Sequence changes in a nanobody directed at a C-terminal sorting domain

The starting design was a 124-residue nanobody (VHH) that sat with CDR2 and CDR3 against the β-strands of its target, a secretion system C-terminal sorting domain-containing protein from Winogradskyella psychrotolerans.

Target sequence, possibly one domain of the protein: MNIYPNPVSDNLFISKPNSEVLDVVLYDIYGNSVLQQKTIGESVDVSILTEGIYFIEISSENGRRIQKIIKA

Starting design: QVQLQESGGGLVQAGGSLRLSCTVSGRAEDIETMGWFRQAAGKGREFVAAMFEDVGFTYHTDSVKGRFTISKDSAKNTMYLQMNSLKPEDTAVYYCAHSNSAEIEDDSDEWDNWGQGTQVTVSS

In silico complex, binder last:
Amino acid sequence: MNIYPNPVSDNLFISKPNSEVLDVVLYDIYGNSVLQQKTIGESVDVSILTEGIYFIEISSENGRRIQKIIKA
Amino acid sequence: QVQLQESGGGLVQAGGSLRLSCTVSGRAEDIETMGWFRQAAGKGREFVAAMFEDVGFTYHTDSVKGRFTISKDSAKNTMYLQMNSLKPEDTAVYYCAHSNSAEIEDDSDEWDNWGQGTQVTVSS
Repeated sequence: MNIYPNPVSDNLFISKPNSEVLDVVLYDIYGNSVLQQKTIGESVDVSILTEGIYFIEISSENGRRIQKIIKA
Repeated sequence: QVQLQESGGGLVQAGGSLRLSCTVSGRAEDIETMGWFRQAAGKGREFVAAMFEDVGFTYHTDSVKGRFTISKDSAKNTMYLQMNSLKPEDTAVYYCAHSNSAEIEDDSDEWDNWGQGTQVTVSS
């Protein structure tokens, strides 16, 4: 599973090997949830977020990953 | 090589508290994330909590959120797991781990190095 682009301006894409439903949460550096979304491989619109460092949590029945994202 | 050493485990009654320590030694400059896992008898390693080293962002699994707090003292190269309101279900061997990836994964196979573990036993 790949998350791109990083840095990101408007849309964050999640590339995965299958069509599972994903729960997406973005956190600011203080741990506050700033965006939540369910998706099946769609983009995540982050254009509303201010520039800075965020952490994206992607979870499904098969596991969980959190990755650092730079919003440009 | 990076070496990890856990300490602070023991026997405690339900509702009690323990603080685990994980001391990092060796070449630690490539570490991006640190984390805690636990393994109960007859089970696989379960993700507990982790943090990104550079920003201090922390993440806790739902079953420990509000009770456990991961933290770090950079001057001592030591990561901590403060465990409050302990329950018998928290009984396990606790392991610290590190990763050179800028990711936190709940899959233990994605972590690069491990300590030897410290036993935590919570009695009722």

All structures and effects on binding were computational predictions, not measurements. Numbering is sequential along each chain, rather than by an antibody scheme, and residues belong to the binder unless labelled as target.

In CDR2, F52, V55 and F57 gathered around target F55, D54 formed a salt bridge with target K68, and Y59 hydrogen-bonded to target E57 and R64. In CDR3, E103 paired with target R65, while I104 and D106 made backbone hydrogen bonds to target I66 and R64, respectively.

1. For F52→M with D106→S, the prediction was better binding. Methionine kept the contacts with target F55, I66 and Q67, and serine kept the hydrogen bonds to the target R64 backbone. No new contact explained the gain. This mutant became the parent sequence, the baseline for comparison and further changes.

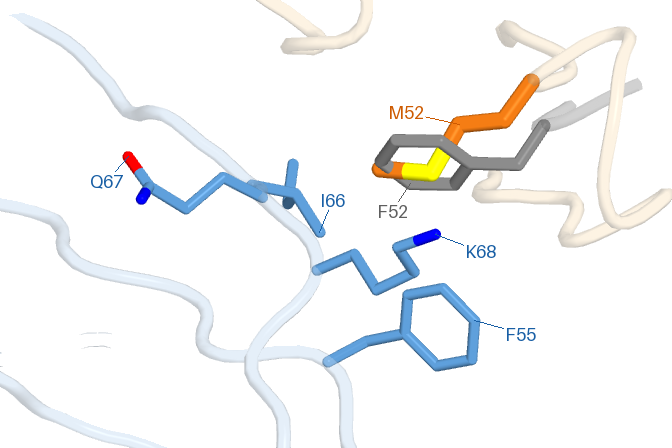
F52→M beside target F55, I66 and Q67, with the old side chain gray, the new one orange and target residues blue. Only one of the repeated predictions is pictured each time, with dashes for its possible hydrogen bonds; some don't hold up in repeat predictions, and the text doesn't count them.

2. Once A28→T, V55→E, D107→R and E110→D were introduced, the modelled interaction strengthened. Where valine had touched only target F55, glutamate also reached target I29 and I53, perhaps through its greater length. R107 grazed target N62, and positions 28 and 110 had no steady contact. No single change could be credited, and all four were carried forward.

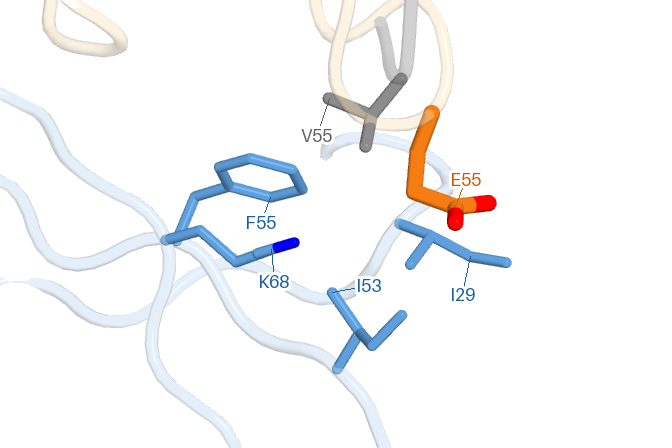
V55→E with target I29, I53, F55 and K68.

3. Together, D54→E, F57→L, A102→V and E103→Q were predicted to hinder binding severely. Positions 54 and 103 lost their salt bridges to target K68 and R65. L57 retained target F55 but lost target Y27, suggesting that an aromatic ring spanned this pair better. The parent sequence was kept.

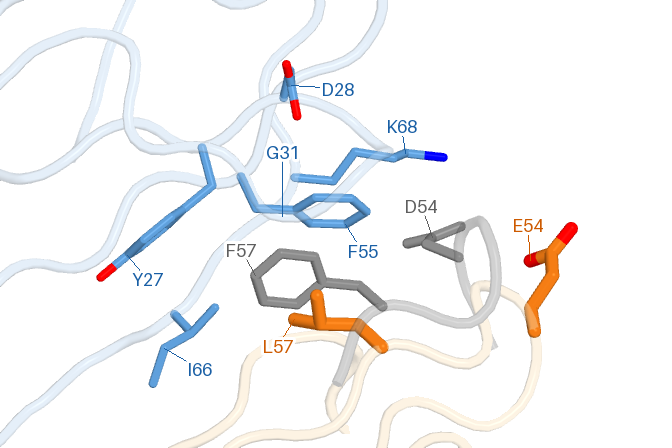
F57→L and D54→E with target Y27, F55 and K68.

4. The set F57→V, Y59→L, A102→V and R107→S amounted to a large predicted downgrade and was dropped. The mutant could not be placed reliably on the target. Since A102 and R107 had made only glancing contact, removal of the two well-packed aromatic rings was the likelier cause.

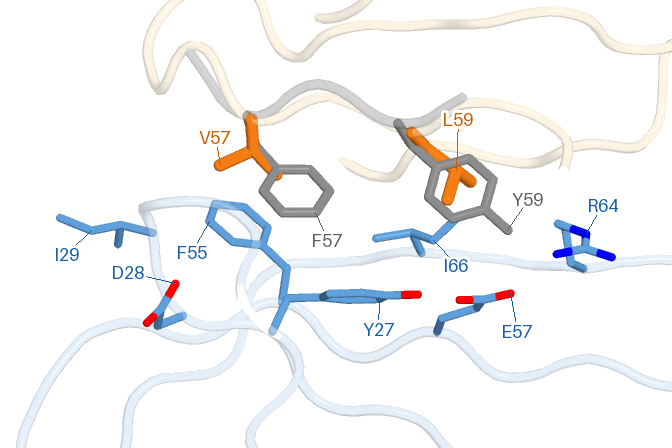
Y59→L and F57→V with target Y27, F55, E57 and R64.

5. For E53→L with E105→S, the prediction was essentially unchanged binding. Position 53 had no steady contact in either form. Salt bridges from E105 to target R65 and from D54 to target K68 disappeared, possibly offset by added packing from M52 and E55. Neither change was adopted.

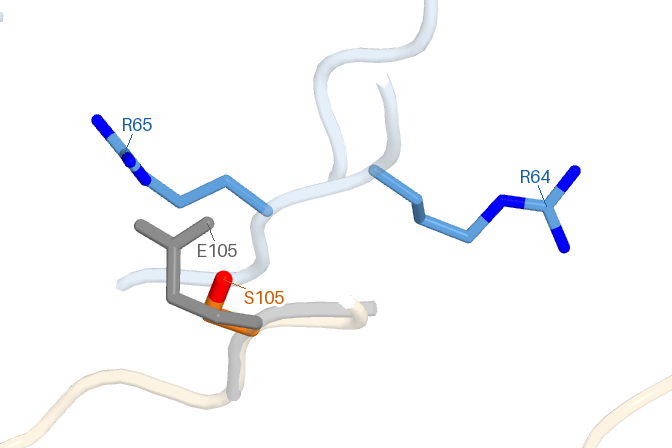
E105→S beside target R64 and R65.

6. With E32→K, D54→E, E103→D and E105→S in place, the computed interaction strengthened. The shorter D103 kept the salt bridge to target R65 and also packed against target R65 and Q67. M52 regained target I66 and Q67, and E55 shifted its packing from target I29 and I53 to target K68. These gains may have outweighed the salt bridges lost at 54 and 105; K32 made no steady contact. This mutant became the parent sequence.

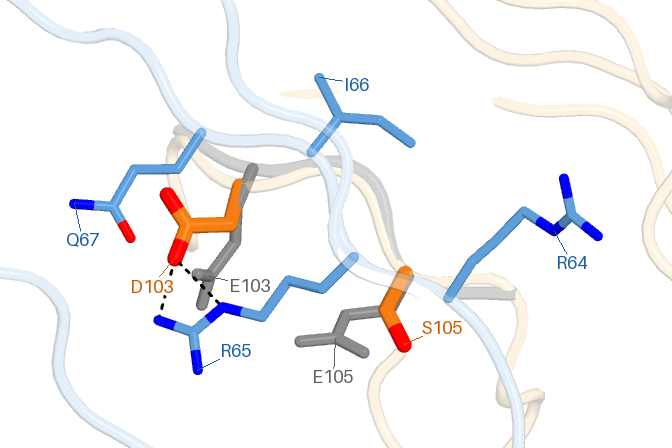
E103→D and E105→S with target R64, R65 and Q67.

7. In combination, F57→D, Y59→F, D103→Q and R107→Y were expected to hinder binding greatly. Aspartate gave up nearly all the hydrophobic packing at 57. F59, lacking a hydroxyl, lost the hydrogen bonds to target E57 and R64, and neutral Q103 lost its salt bridge. New hydrogen bonds from Y107 to target S60 and G63 apparently could not compensate, and the mutant was discarded.

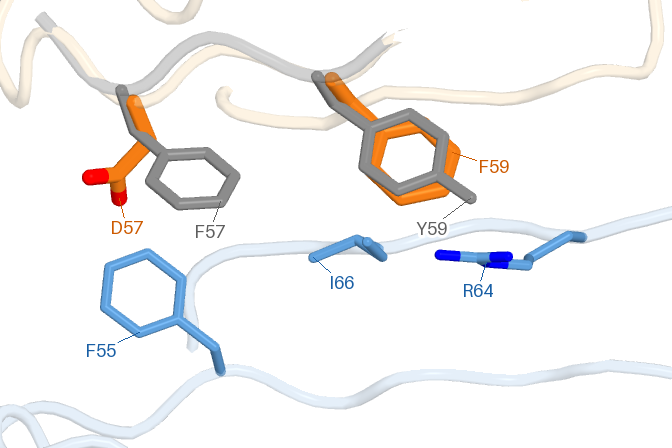
Y59→F and F57→D with target F55, R64 and I66.

8. Pairing F57→N with S106→E was a steep downgrade in modelled binding. E106 added a salt bridge to target R64, but N57 lost target Y27 and I66, and Y59 lost its hydrogen bonds. The new charge pair seemingly counted for less than the disrupted CDR2 contacts. The parent sequence stood.

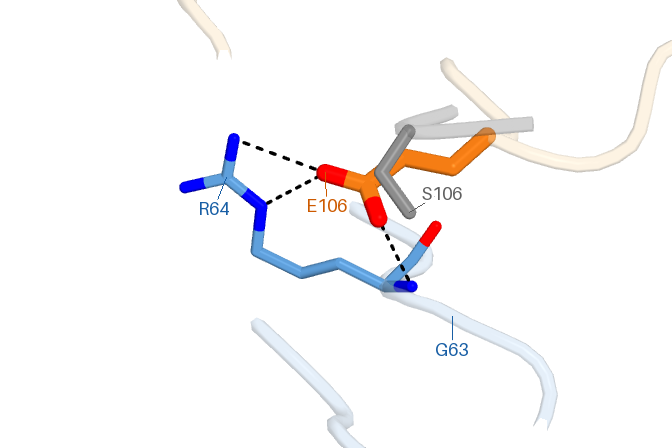
S106→E beside target G63 and R64.

9. For S105→E with S106→H, the prediction was weaker binding. E105 restored packing against target R65, and histidine preserved serine's contacts with target R64. Apart from F57 losing touch with target I66, the contacts offered little explanation. Neither change was retained.

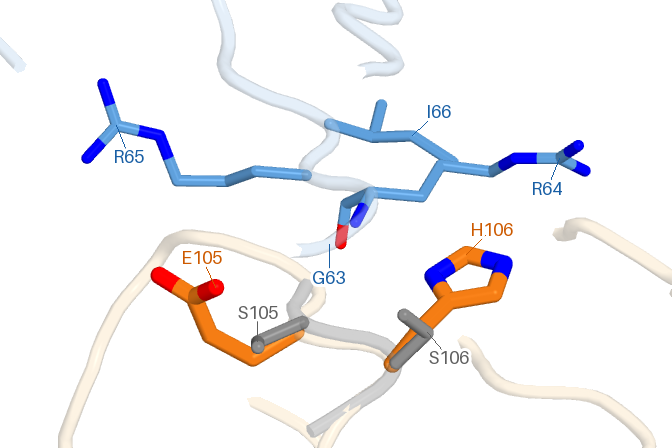
S106→H and S105→E with target R64 and R65.

10. Once M52→W, D103→H, I104→L and S106→T were made, the predicted interaction weakened sharply. W52 lost target Q67, H103 lost the salt bridge, and T106 no longer hydrogen-bonded to target R64, although L104 kept its backbone bond. Branched threonine may have fitted the backbone pairing poorly, but its effect was not isolated. The mutant was set aside.

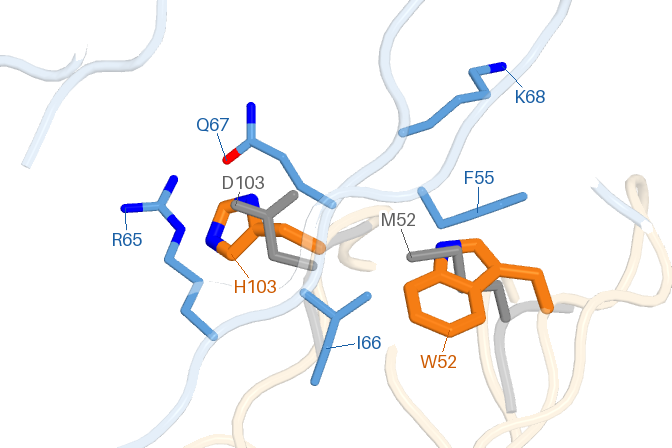
M52→W and D103→H with target F55, R65 and Q67.

11. For this binder, I104→L plus S106→R was computed to hinder binding strongly, and the pair was dropped. No dependable pose emerged. Both original residues had bonded to the target backbone, so the new side chains may have disturbed that alignment.

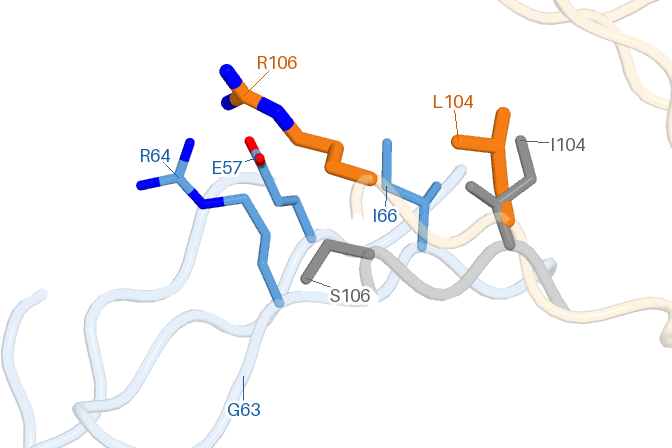
S106→R and I104→L with target R64 and I66.

12. The combination M52→L, Y59→K, D103→L and S105→Y represented a major predicted downgrade, with an uncertain binding geometry. Plausibly, lysine was a poor substitute for a tyrosine lying against positively charged target R64 and hydrophobic target I66, though the other changes could have contributed. The parent sequence was kept.

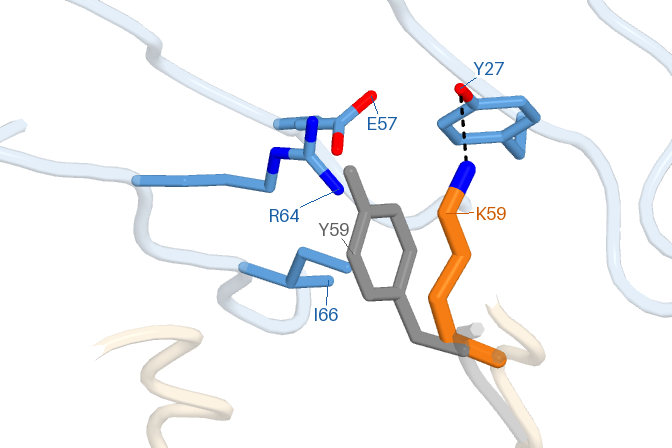
Y59→K with target E57, R64 and I66.

13. For F57→T with R107→L, the forecast was much weaker binding. Threonine touched target F55 but no longer reached target Y27 or I66. Position 107 stayed marginal, which pointed to the missing phenyl ring as the probable cause. Neither change was carried forward.

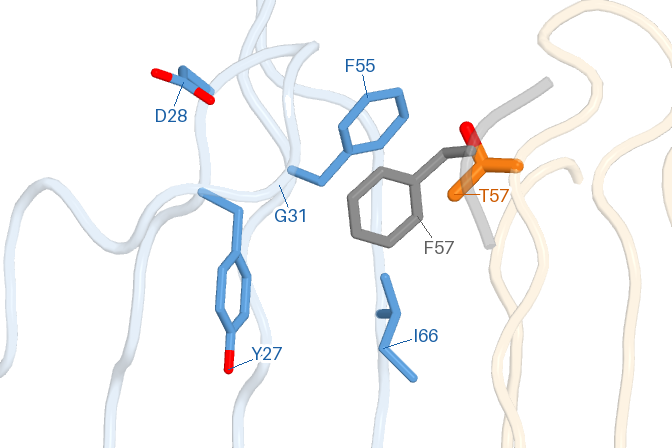
F57→T with target Y27, F55 and I66.

14. After M52→N, F57→P, D103→E and R107→T were introduced, the modelled interaction weakened greatly, and no reliable placement was found. M52 and F57 had both covered target F55 and I66, a nonpolar surface that asparagine and proline probably matched poorly. The mutant was discarded.

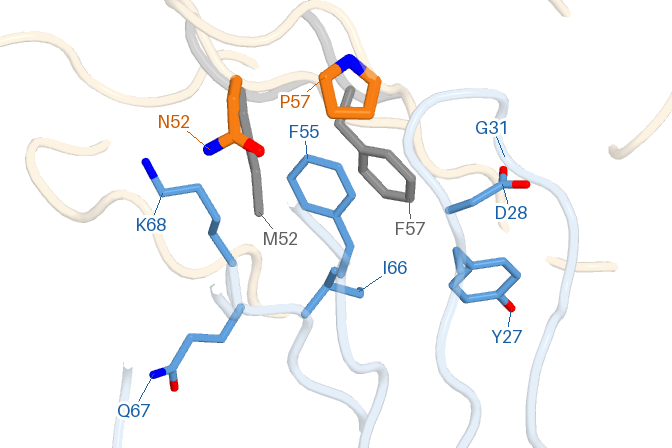
F57→P and M52→N with target Y27, F55 and I66.

15. Jointly, F57→G, Y59→S, D103→L and S105→P were predicted to impair binding severely. The pose was too uncertain to assign contacts. Both rings at 57 and 59 were gone, and proline may have distorted the backbone between I104 and S106. The parent sequence remained.

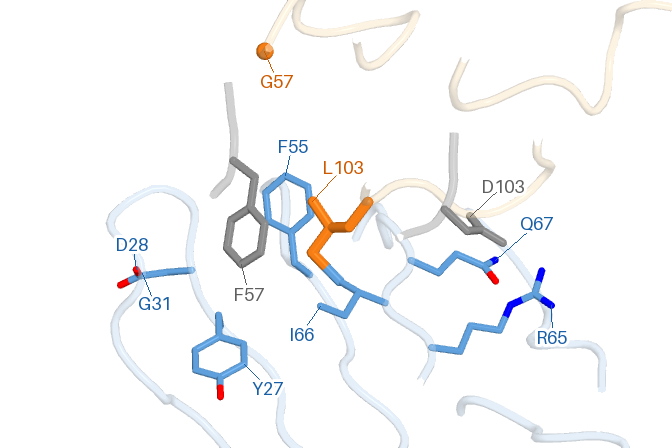
D103→L and F57→G with target Y27, F55 and R65.

16. The set E55→R, D103→E, I104→R and S105→Y was a large downgrade in expected binding and gave no trustworthy pose. E55 had formed a salt bridge with target K68, and I104 had rested on target I66. Arginines might have been repelled by this basic stretch of the target. The changes were not kept.

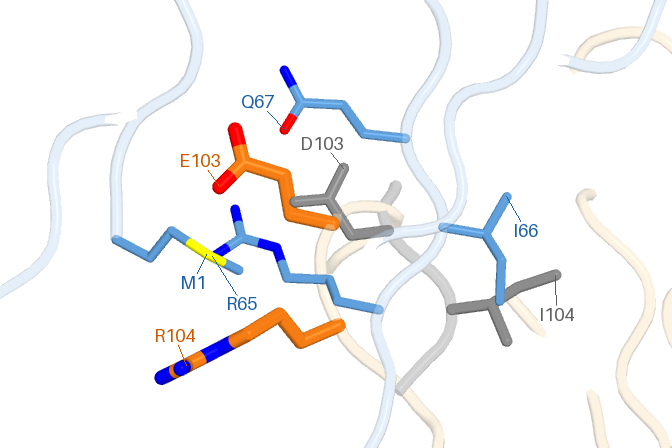
D103→E and I104→R with target R65, I66 and Q67.

17. For D103→Y with R107→S, the prediction was about the same binding. Tyrosine lost the salt bridge but still packed against target R65 and Q67, suggesting that a charge at 103 was dispensable. S107 gave up only a faint contact with target N62. The parent sequence was retained.

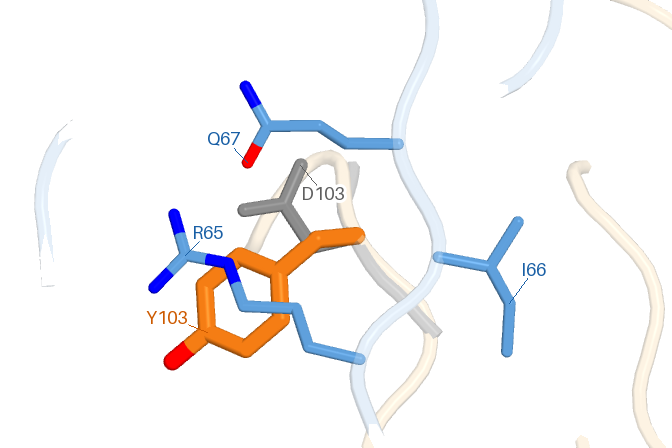
D103→Y beside target R65 and Q67.

The best design overall was mutant 6, predicted to bind far better than the start through a confidently modelled interface. It carried A28→T, E32→K, F52→M, D54→E, V55→E, E103→D, E105→S, D106→S, D107→R and E110→D.

Final design: QVQLQESGGGLVQAGGSLRLSCTVSGRTEDIKTMGWFRQAAGKGREFVAAMMEEEGFTYHTDSVKGRFTISKDSAKNTMYLQMNSLKPEDTAVYYCAHSNSADISSRSDDWDNWGQGTQVTVSS

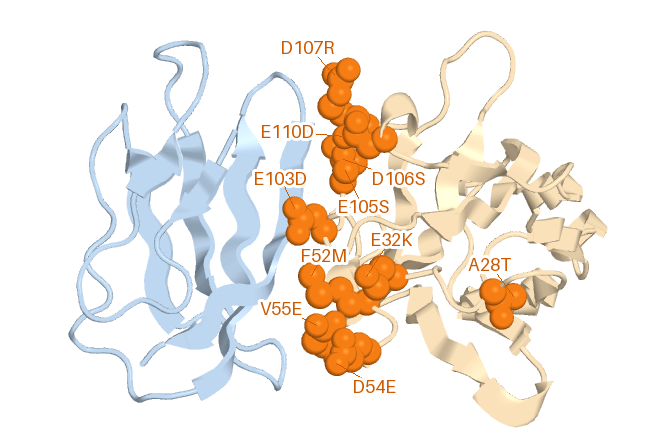
The whole final complex, with the target pale blue, the binder pale orange and side chains differing from the start as orange spheres.

Because changes always came in groups, preferences at single positions remained inferences. In CDR2, the predictions favored an aromatic ring at 57 across target Y27, F55 and I66, and tyrosine at 59 to hydrogen-bond with target E57 and R64. Flexible, nonpolar methionine at 52 and glutamate at 55, facing target K68, completed that patch. In CDR3, they favored isoleucine at 104 and a small serine at 106, bonded to the backbone of target I66 and R64. Aspartate suited 103 beside target R65, although tyrosine was tolerated.

The predictions argued against replacing F57, Y59 or I104, or enlarging S106, since every mutant that did so fared worse. Preserving aromatic packing and backbone pairing appeared to matter more than adding salt bridges or peripheral contacts.